# Tuning a minibinder against a bacterial sulfite reductase

The target, from a bacterial sulfite reductase: METAELQDKIFAFVQAAKGKKKLKEKDIINGMSAETGIDKDVVKKAMRGMIDVGRLMYSYGGGASSVEIPSEEYLREKGLIK

The starting design, an 81-residue minibinder: GREMLLRRYRREADEYIRQIARLMRLARRLGIRVSSGFKEEERREDVEDAADDLEGLRVLVEGLRREAEQVAREIEEALNQ

Predicted starting complex, target first:
Amino acid sequence: METAELQDKIFAFVQAAKGKKKLKEKDIINGMSAETGIDKDVVKKAMRGMIDVGRLMYSYGGGASSVEIPSEEYLREKGLIK
Amino acid sequence: GREMLLRRYRREADEYIRQIARLMRLARRLGIRVSSGFKEEERREDVEDAADDLEGLRVLVEGLRREAEQVAREIEEALNQ
Repeated sequence: METAELQDKIFAFVQAAKGKKKLKEKDIINGMSAETGIDKDVVKKAMRGMIDVGRLMYSYGGGASSVEIPSEEYLREKGLIK
Repeated sequence: GREMLLRRYRREADEYIRQIARLMRLARRLGIRVSSGFKEEERREDVEDAADDLEGLRVLVEGLRREAEQVAREIEEALNQ
């Protein structure tokens, strides 16, 4: 499976959880590895690549950490949108 | 460089985790309710999971710092009533 295809699946996985439960990095890695059969280190690298380019972001709130779809405010702050 | 920053962020995160834990114990002893959902063991696990990730540790440190400040403010406000 190509990296771009894996990243699209990771995005859908995070999007499906939005508003329902907070996902930690390990939840995404374990869930995607189980779903796709792809090695956890490969999933982790793909996911962190998404964070590097702003498709996902690390977040902290309510006493917990998570990986989330970036807010518009975050993207503007990083210069990824106007 | 990078390894020094990782160690520094890890140390800072550990320090803030301990600070929040102390504040939570104080609040409990005084009967003060705080809004934080802080769970020390889960946050220590977050530090370990992010040990090789500068951006992850940075966000965690900043979040923990803000949470420590918020818990402290809630305790102070309750004591002033």

The site combines a patch of positive charge, from target Lys24, Lys26, Lys44 and Arg48, with a strand bearing Tyr58 and Tyr60 that leads into a glycine-rich loop. The starting binder meets the charges with acidic residues in helix 2 and the following loop, while helix 3 lies against the tyrosines.

All structures and binding effects here are computed, not measured. Each mutant is made from the running best and compared with it.

## R43M, E45Y and E55R

Combining R43M and E45Y in helix 2 with E55R in helix 3 is predicted to weaken binding. In the starting design, binder Arg43 hydrogen-bonds to the backbone of target Gly63, Glu45 forms a salt bridge with target Lys26, and Glu55 rests against target Tyr58. The mutant cannot be placed reliably, so its contacts are unknown. Removing two acids may be a poor match for a positive site.

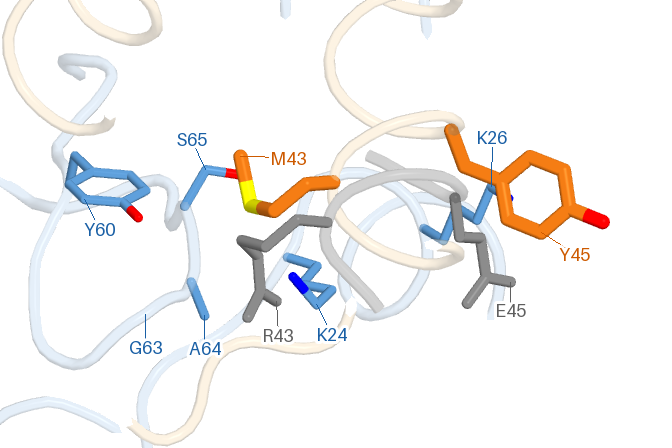
R43M and E45Y near target Lys24, Lys26 and Tyr60, with old side chains in gray, new ones in orange and target residues in blue. These views use one predicted model apiece and draw its polar contacts as dashes; the text follows the consensus of the predictions, so the two can differ.

## D53W

D53W, in the loop before helix 3, is computed to be strongly unfavorable. Binder Asp53 forms a salt bridge with target Arg48 and a hydrogen bond with target Tyr58, although it also sits near the target's negative Glu25. With tryptophan, no dependable binding arrangement emerges, perhaps because the large ring does not fit.

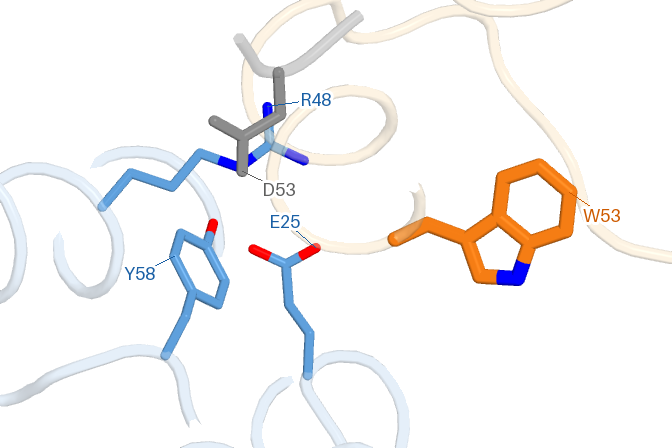
D53W overlaid on the earlier pose, beside target Glu25, Arg48 and Tyr58.

## E55L

The single mutation E55L is predicted to weaken binding sharply. Leucine might seem a natural replacement for binder Glu55 against the ring of target Tyr58, yet the modelled complex becomes uncertain. Glutamate's charge or flexibility may matter, but the original contact does not explain the loss.

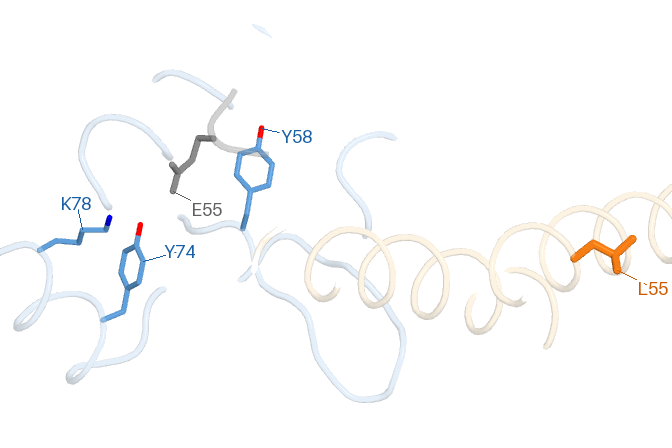
E55L laid onto the earlier pose, with target Tyr58, Tyr74 and Lys78.

## E45D, D53S and G63A

Together, E45D, D53S and G63A are computed to be unfavorable. They shorten the acid that reaches target Lys26, remove the charge paired with target Arg48, and add a methyl group where helix 3 grazes target Tyr60. With no trustworthy pose, the responsible change is unclear.

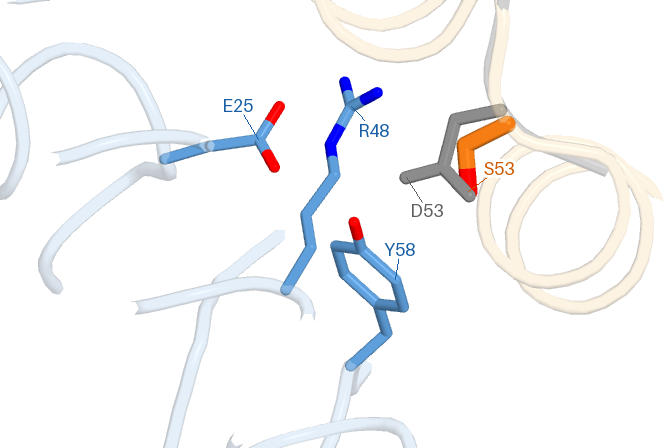
D53S from the triple mutant, overlaid on the earlier pose near target Glu25, Arg48 and Tyr58.

## D53S

On its own, D53S is predicted to strengthen binding, and this mutant becomes the running best. Binder Ser53 only brushes target Arg48 and Tyr58, giving up aspartate's salt bridge and hydrogen bond. A small neutral residue may more than repay that loss by relieving repulsion from target Glu25. The result also points to E45D, G63A or both as the burden in the previous mutant.

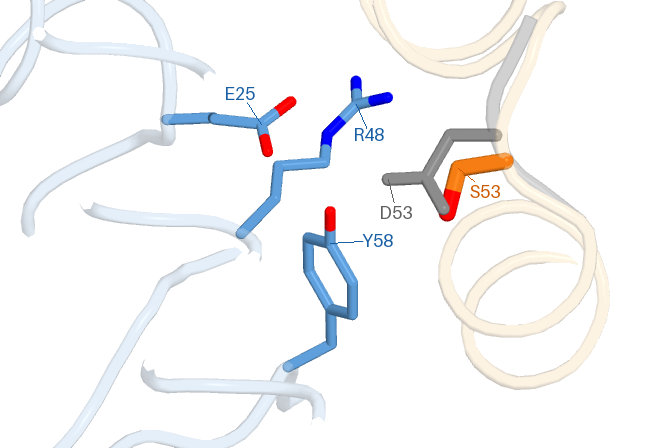
D53S beside target Glu25, Arg48 and Tyr58.

## S36L, G63V and L64S

S36L, G63V and L64S are predicted to weaken binding greatly. Beforehand, the binder's loop residue Ser36 grazes target Gly63, while binder Gly63 and Leu64 face target Tyr60. The mutant has no convincing placement. Valine could crowd the tyrosine, and serine offers it much less nonpolar surface than leucine does.

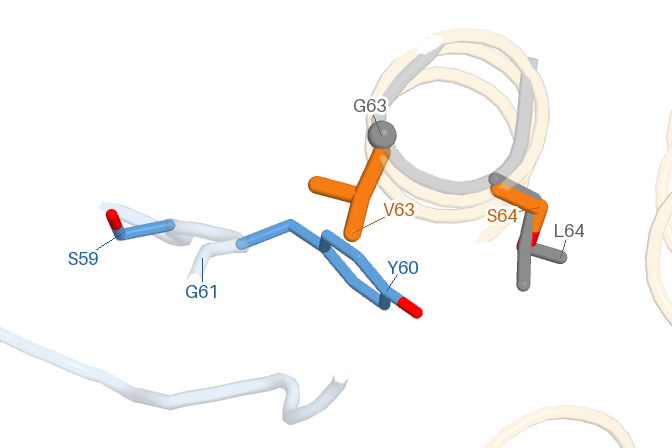
G63V and L64S superimposed on the earlier pose, by target Ser59, Tyr60 and Gly61.

## S53W and E67Y

Pairing S53W with E67Y is computed to be highly unfavorable. Binder Glu67, in helix 3, both lies against target Tyr60 and hydrogen-bonds to it, but the mutant's pose is too doubtful to show what tyrosine does instead. Tryptophan at position 53 has already fared badly alone, so this says little about E67Y.

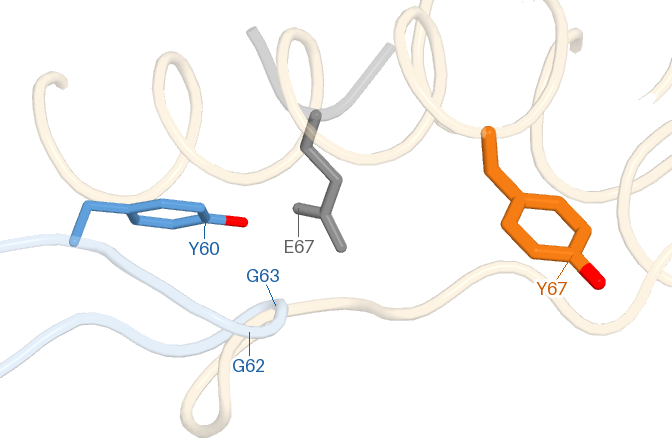
E67Y overlaid on the earlier pose, near target Tyr60, Gly62 and Gly63.

## D46W

In helix 2, D46W is predicted to weaken binding severely. Binder Asp46 makes a salt bridge to target Lys24 and a hydrogen bond to target Ser65. Tryptophan is bulky and uncharged, and the lack of a reliable complex suggests that this spot prefers a compact acid.

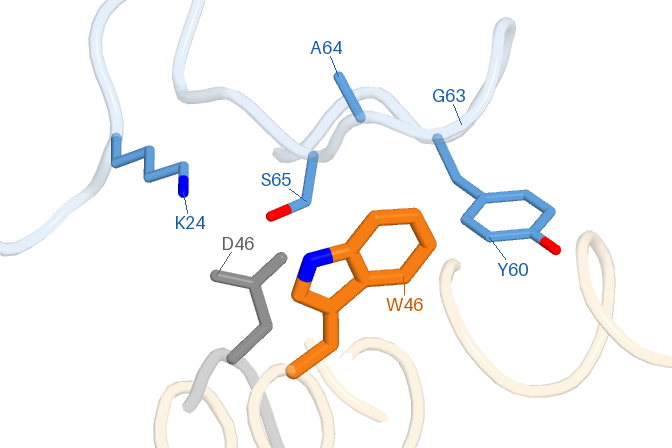
D46W among target Lys24, Tyr60 and Ser65.

## D52G and L64V

The double mutant with D52G and L64V is computed to be very unfavorable. The binder's loop residue Asp52 pairs with both Lys44 and Arg48 of the target, which glycine cannot do, and valine has less reach than leucine toward target Tyr60. Either change could explain why the binder's position becomes uncertain.

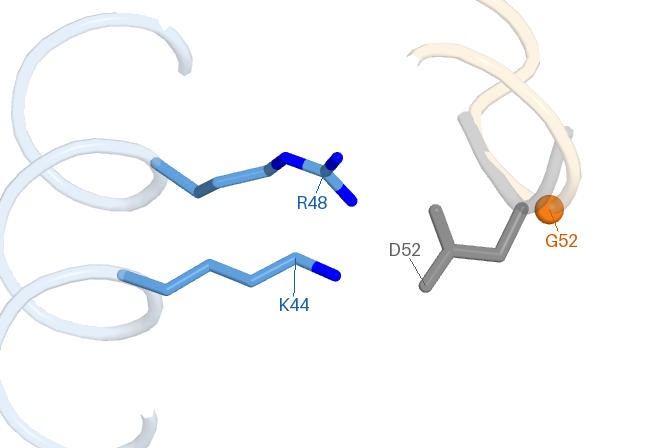
D52G laid onto the earlier pose, facing target Lys44 and Arg48.

## D52M, E55R and L60F

Binding is predicted to weaken markedly with D52M, E55R and L60F. Methionine removes the same bridging acid, arginine reverses a charge beside target Tyr58, and phenylalanine enlarges the side chain resting on target Tyr60. No clear pose results. Making the binder more positive is a plausible cause, though crowding could contribute.

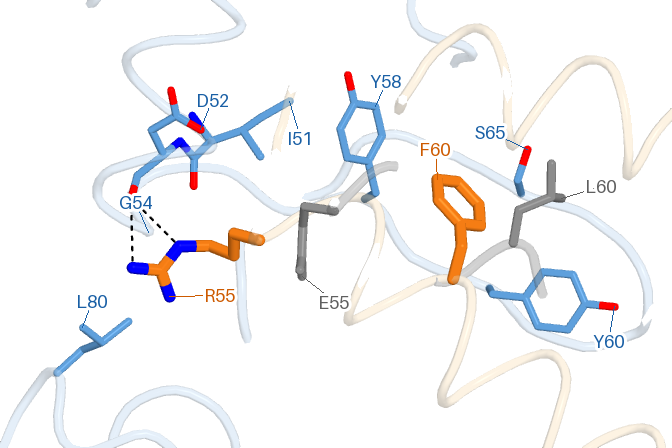
E55R and L60F with nearby target residues, including Tyr58, Tyr60 and Ser65.

## S53P and G63A

S53P with G63A is computed to be strongly unfavorable. Binder Ser53 and Gly63 make only light contacts, and the mutant's placement is unresolved, so the contacts offer little explanation. Proline might bend the loop that presents binder Asp52 to the target.

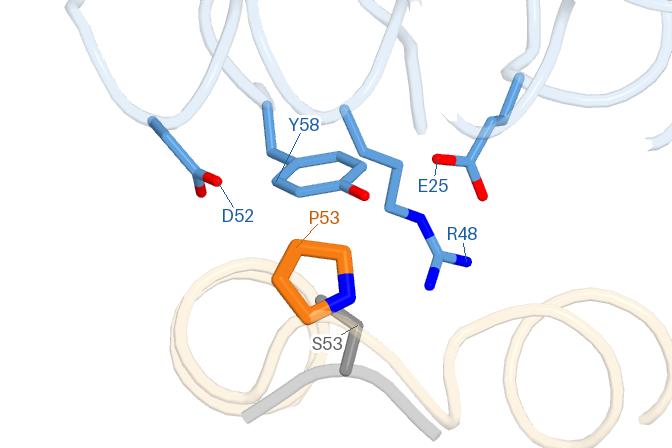
S53P superimposed on the earlier pose, near target Glu25, Arg48 and Tyr58.

## G56A and L64M

G56A and L64M, both in helix 3, are predicted to strengthen binding greatly, and they join D53S in the running best. Binder Ala56 sits against target Tyr58, which glycine only grazed, while Met64 keeps leucine's contact with target Tyr60. Binder Glu67 also gains a hydrogen bond to the backbone of target Gly63.

Alanine may fill a small gap and steady the helix, and flexible methionine may adapt better to the tyrosine ring. Neither mutation is tested alone, so the credit belongs to the pair.

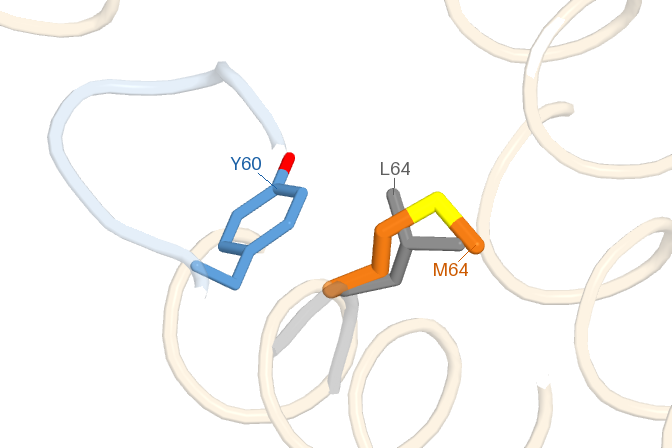
L64M next to target Tyr60.

## R43M, E67M and A68L

The combination of R43M, E67M and A68L is computed to be highly unfavorable. Binder Met43 lies against target Tyr60 and Gly63 without arginine's backbone hydrogen bond. Met67 loses glutamate's hydrogen bonds to those same target residues, and Leu68 finds no lasting contact. Elsewhere, binder Glu42 gains a salt bridge to target Lys24, but Asp52 loses its bridge to target Lys44 and Glu55 its packing against target Tyr58. These losses appear to outweigh the gains.

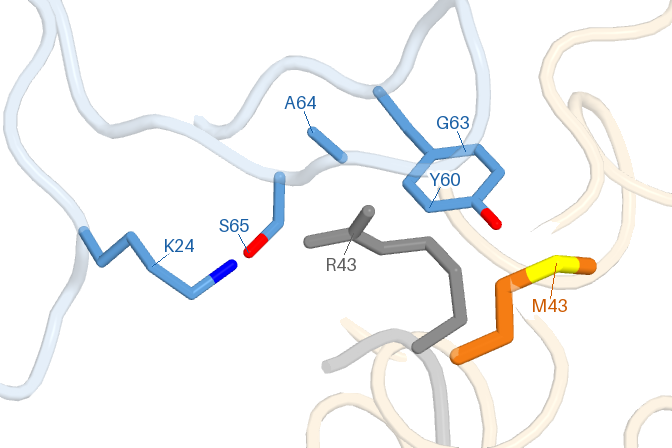
R43M near target Lys24, Tyr60 and Gly63.

## D46H, M64F and E67L

D46H, M64F and E67L are predicted to weaken binding substantially, leaving no credible pose. Histidine replaces the acid that holds target Lys24 and Ser65, leucine cannot make the side-chain hydrogen bonds of binder Glu67, and phenylalanine puts a rigid ring where methionine meets target Tyr60. Any of these could be costly.

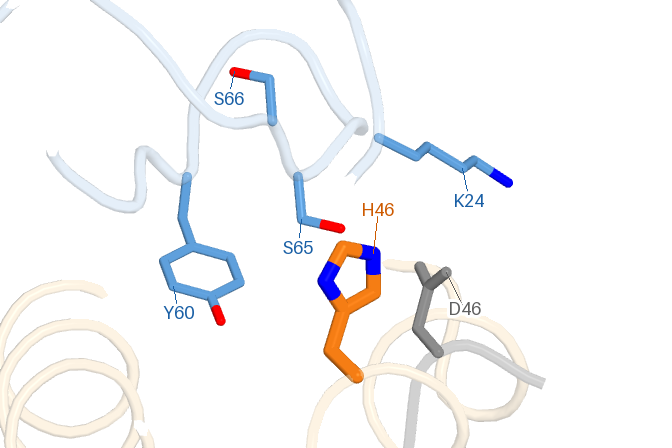
D46H with target Lys24, Tyr60, Ser65 and Ser66.

## E45G, G63A and R66E

As a set, E45G, G63A and R66E are computed to be very unfavorable. Binder Ala63 does settle against target Tyr60, but Glu66 loses arginine's light touch on that residue and Gly45 gives up the salt bridge to target Lys26. The bridge from binder Asp46 to target Lys24 also disappears. A little extra packing probably cannot offset those charge pairs, and glycine may loosen helix 2.

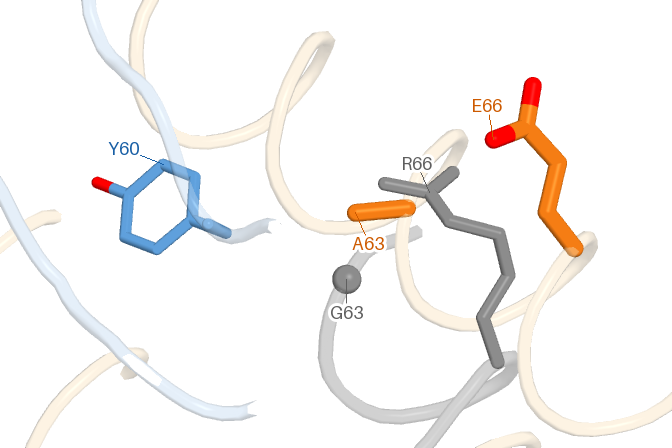
G63A and R66E beside target Tyr60.

## V34L, F38Y and R43M

Binding is predicted to strengthen with V34L, F38Y and R43M, and all three are kept. In the binder loop before helix 2, Leu34 makes no stable target contact, while Tyr38 rests against target Gly62 and Gly63, where phenylalanine only brushed the latter. Binder Met43 gives up a backbone hydrogen bond and only skims target Tyr60 and Gly63, but it removes a positive charge near target Lys24.

Binder Glu42 now pairs with that lysine, and Asp46 adds a hydrogen bond to the backbone of target Ser65, although Glu67 loses its bond to target Tyr60. Both gains also appear in the R43M, E67M and A68L mutant, so they may follow from R43M without guaranteeing a better design.

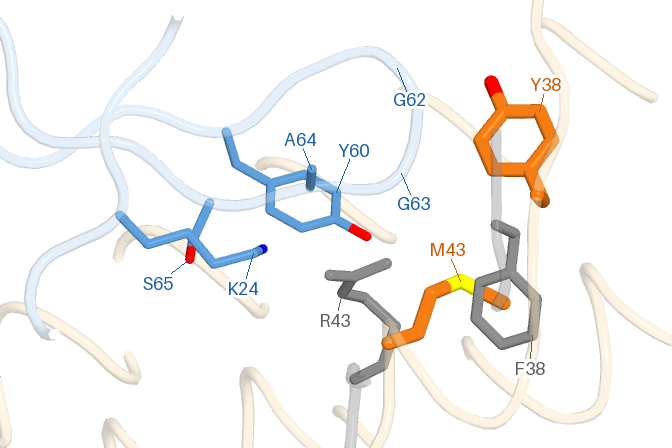
R43M and F38Y near target Lys24, Tyr60, Gly62 and Gly63.

## The final design and what the target wants

The overall best carries V34L, F38Y, R43M, D53S, G56A and L64M. It has a confidently modelled interface and is predicted to bind much more strongly than the start.

Its sequence: GREMLLRRYRREADEYIRQIARLMRLARRLGIRLSSGYKEEEMREDVEDAADSLEALRVLVEGMRREAEQVAREIEEALNQ

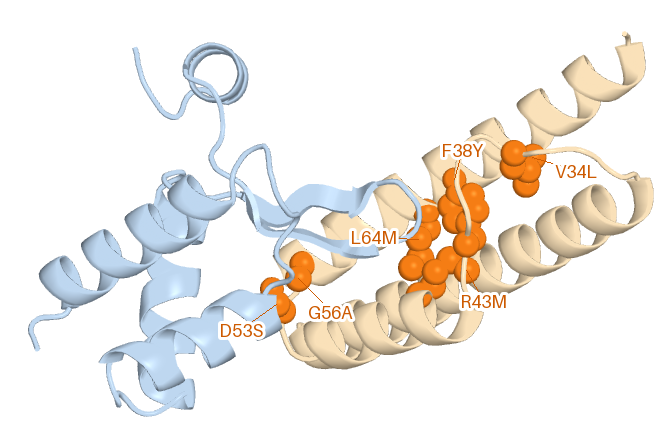
The final complex, with the target in pale blue, the binder in pale orange and side chains that differ from the start as orange spheres.

The predictions favor acids facing the target's positive patch: binder Glu42 and Asp46 for target Lys24, Glu45 and Asp49 for target Lys26, and Asp52 for target Lys44 and Arg48. At binder position 53, near target Glu25, small neutral serine does better than aspartate.

Along helix 3, they favor small or medium nonaromatic side chains against the tyrosines. Binder Glu55, Ala56 and Val59 cover target Tyr58, while Leu60 and Met64 cover target Tyr60. The target's glycine loop is met by an aromatic ring from binder Tyr38 and by hydrogen bonds from binder Glu67 to its backbone.

The clearest predicted liabilities are tryptophan at binder position 46 or 53 and leucine at 55, each tested alone. Replacing binder Glu45, Asp52, Gly63 or Glu67 also looks best avoided, though that evidence comes only from mutants with several changes.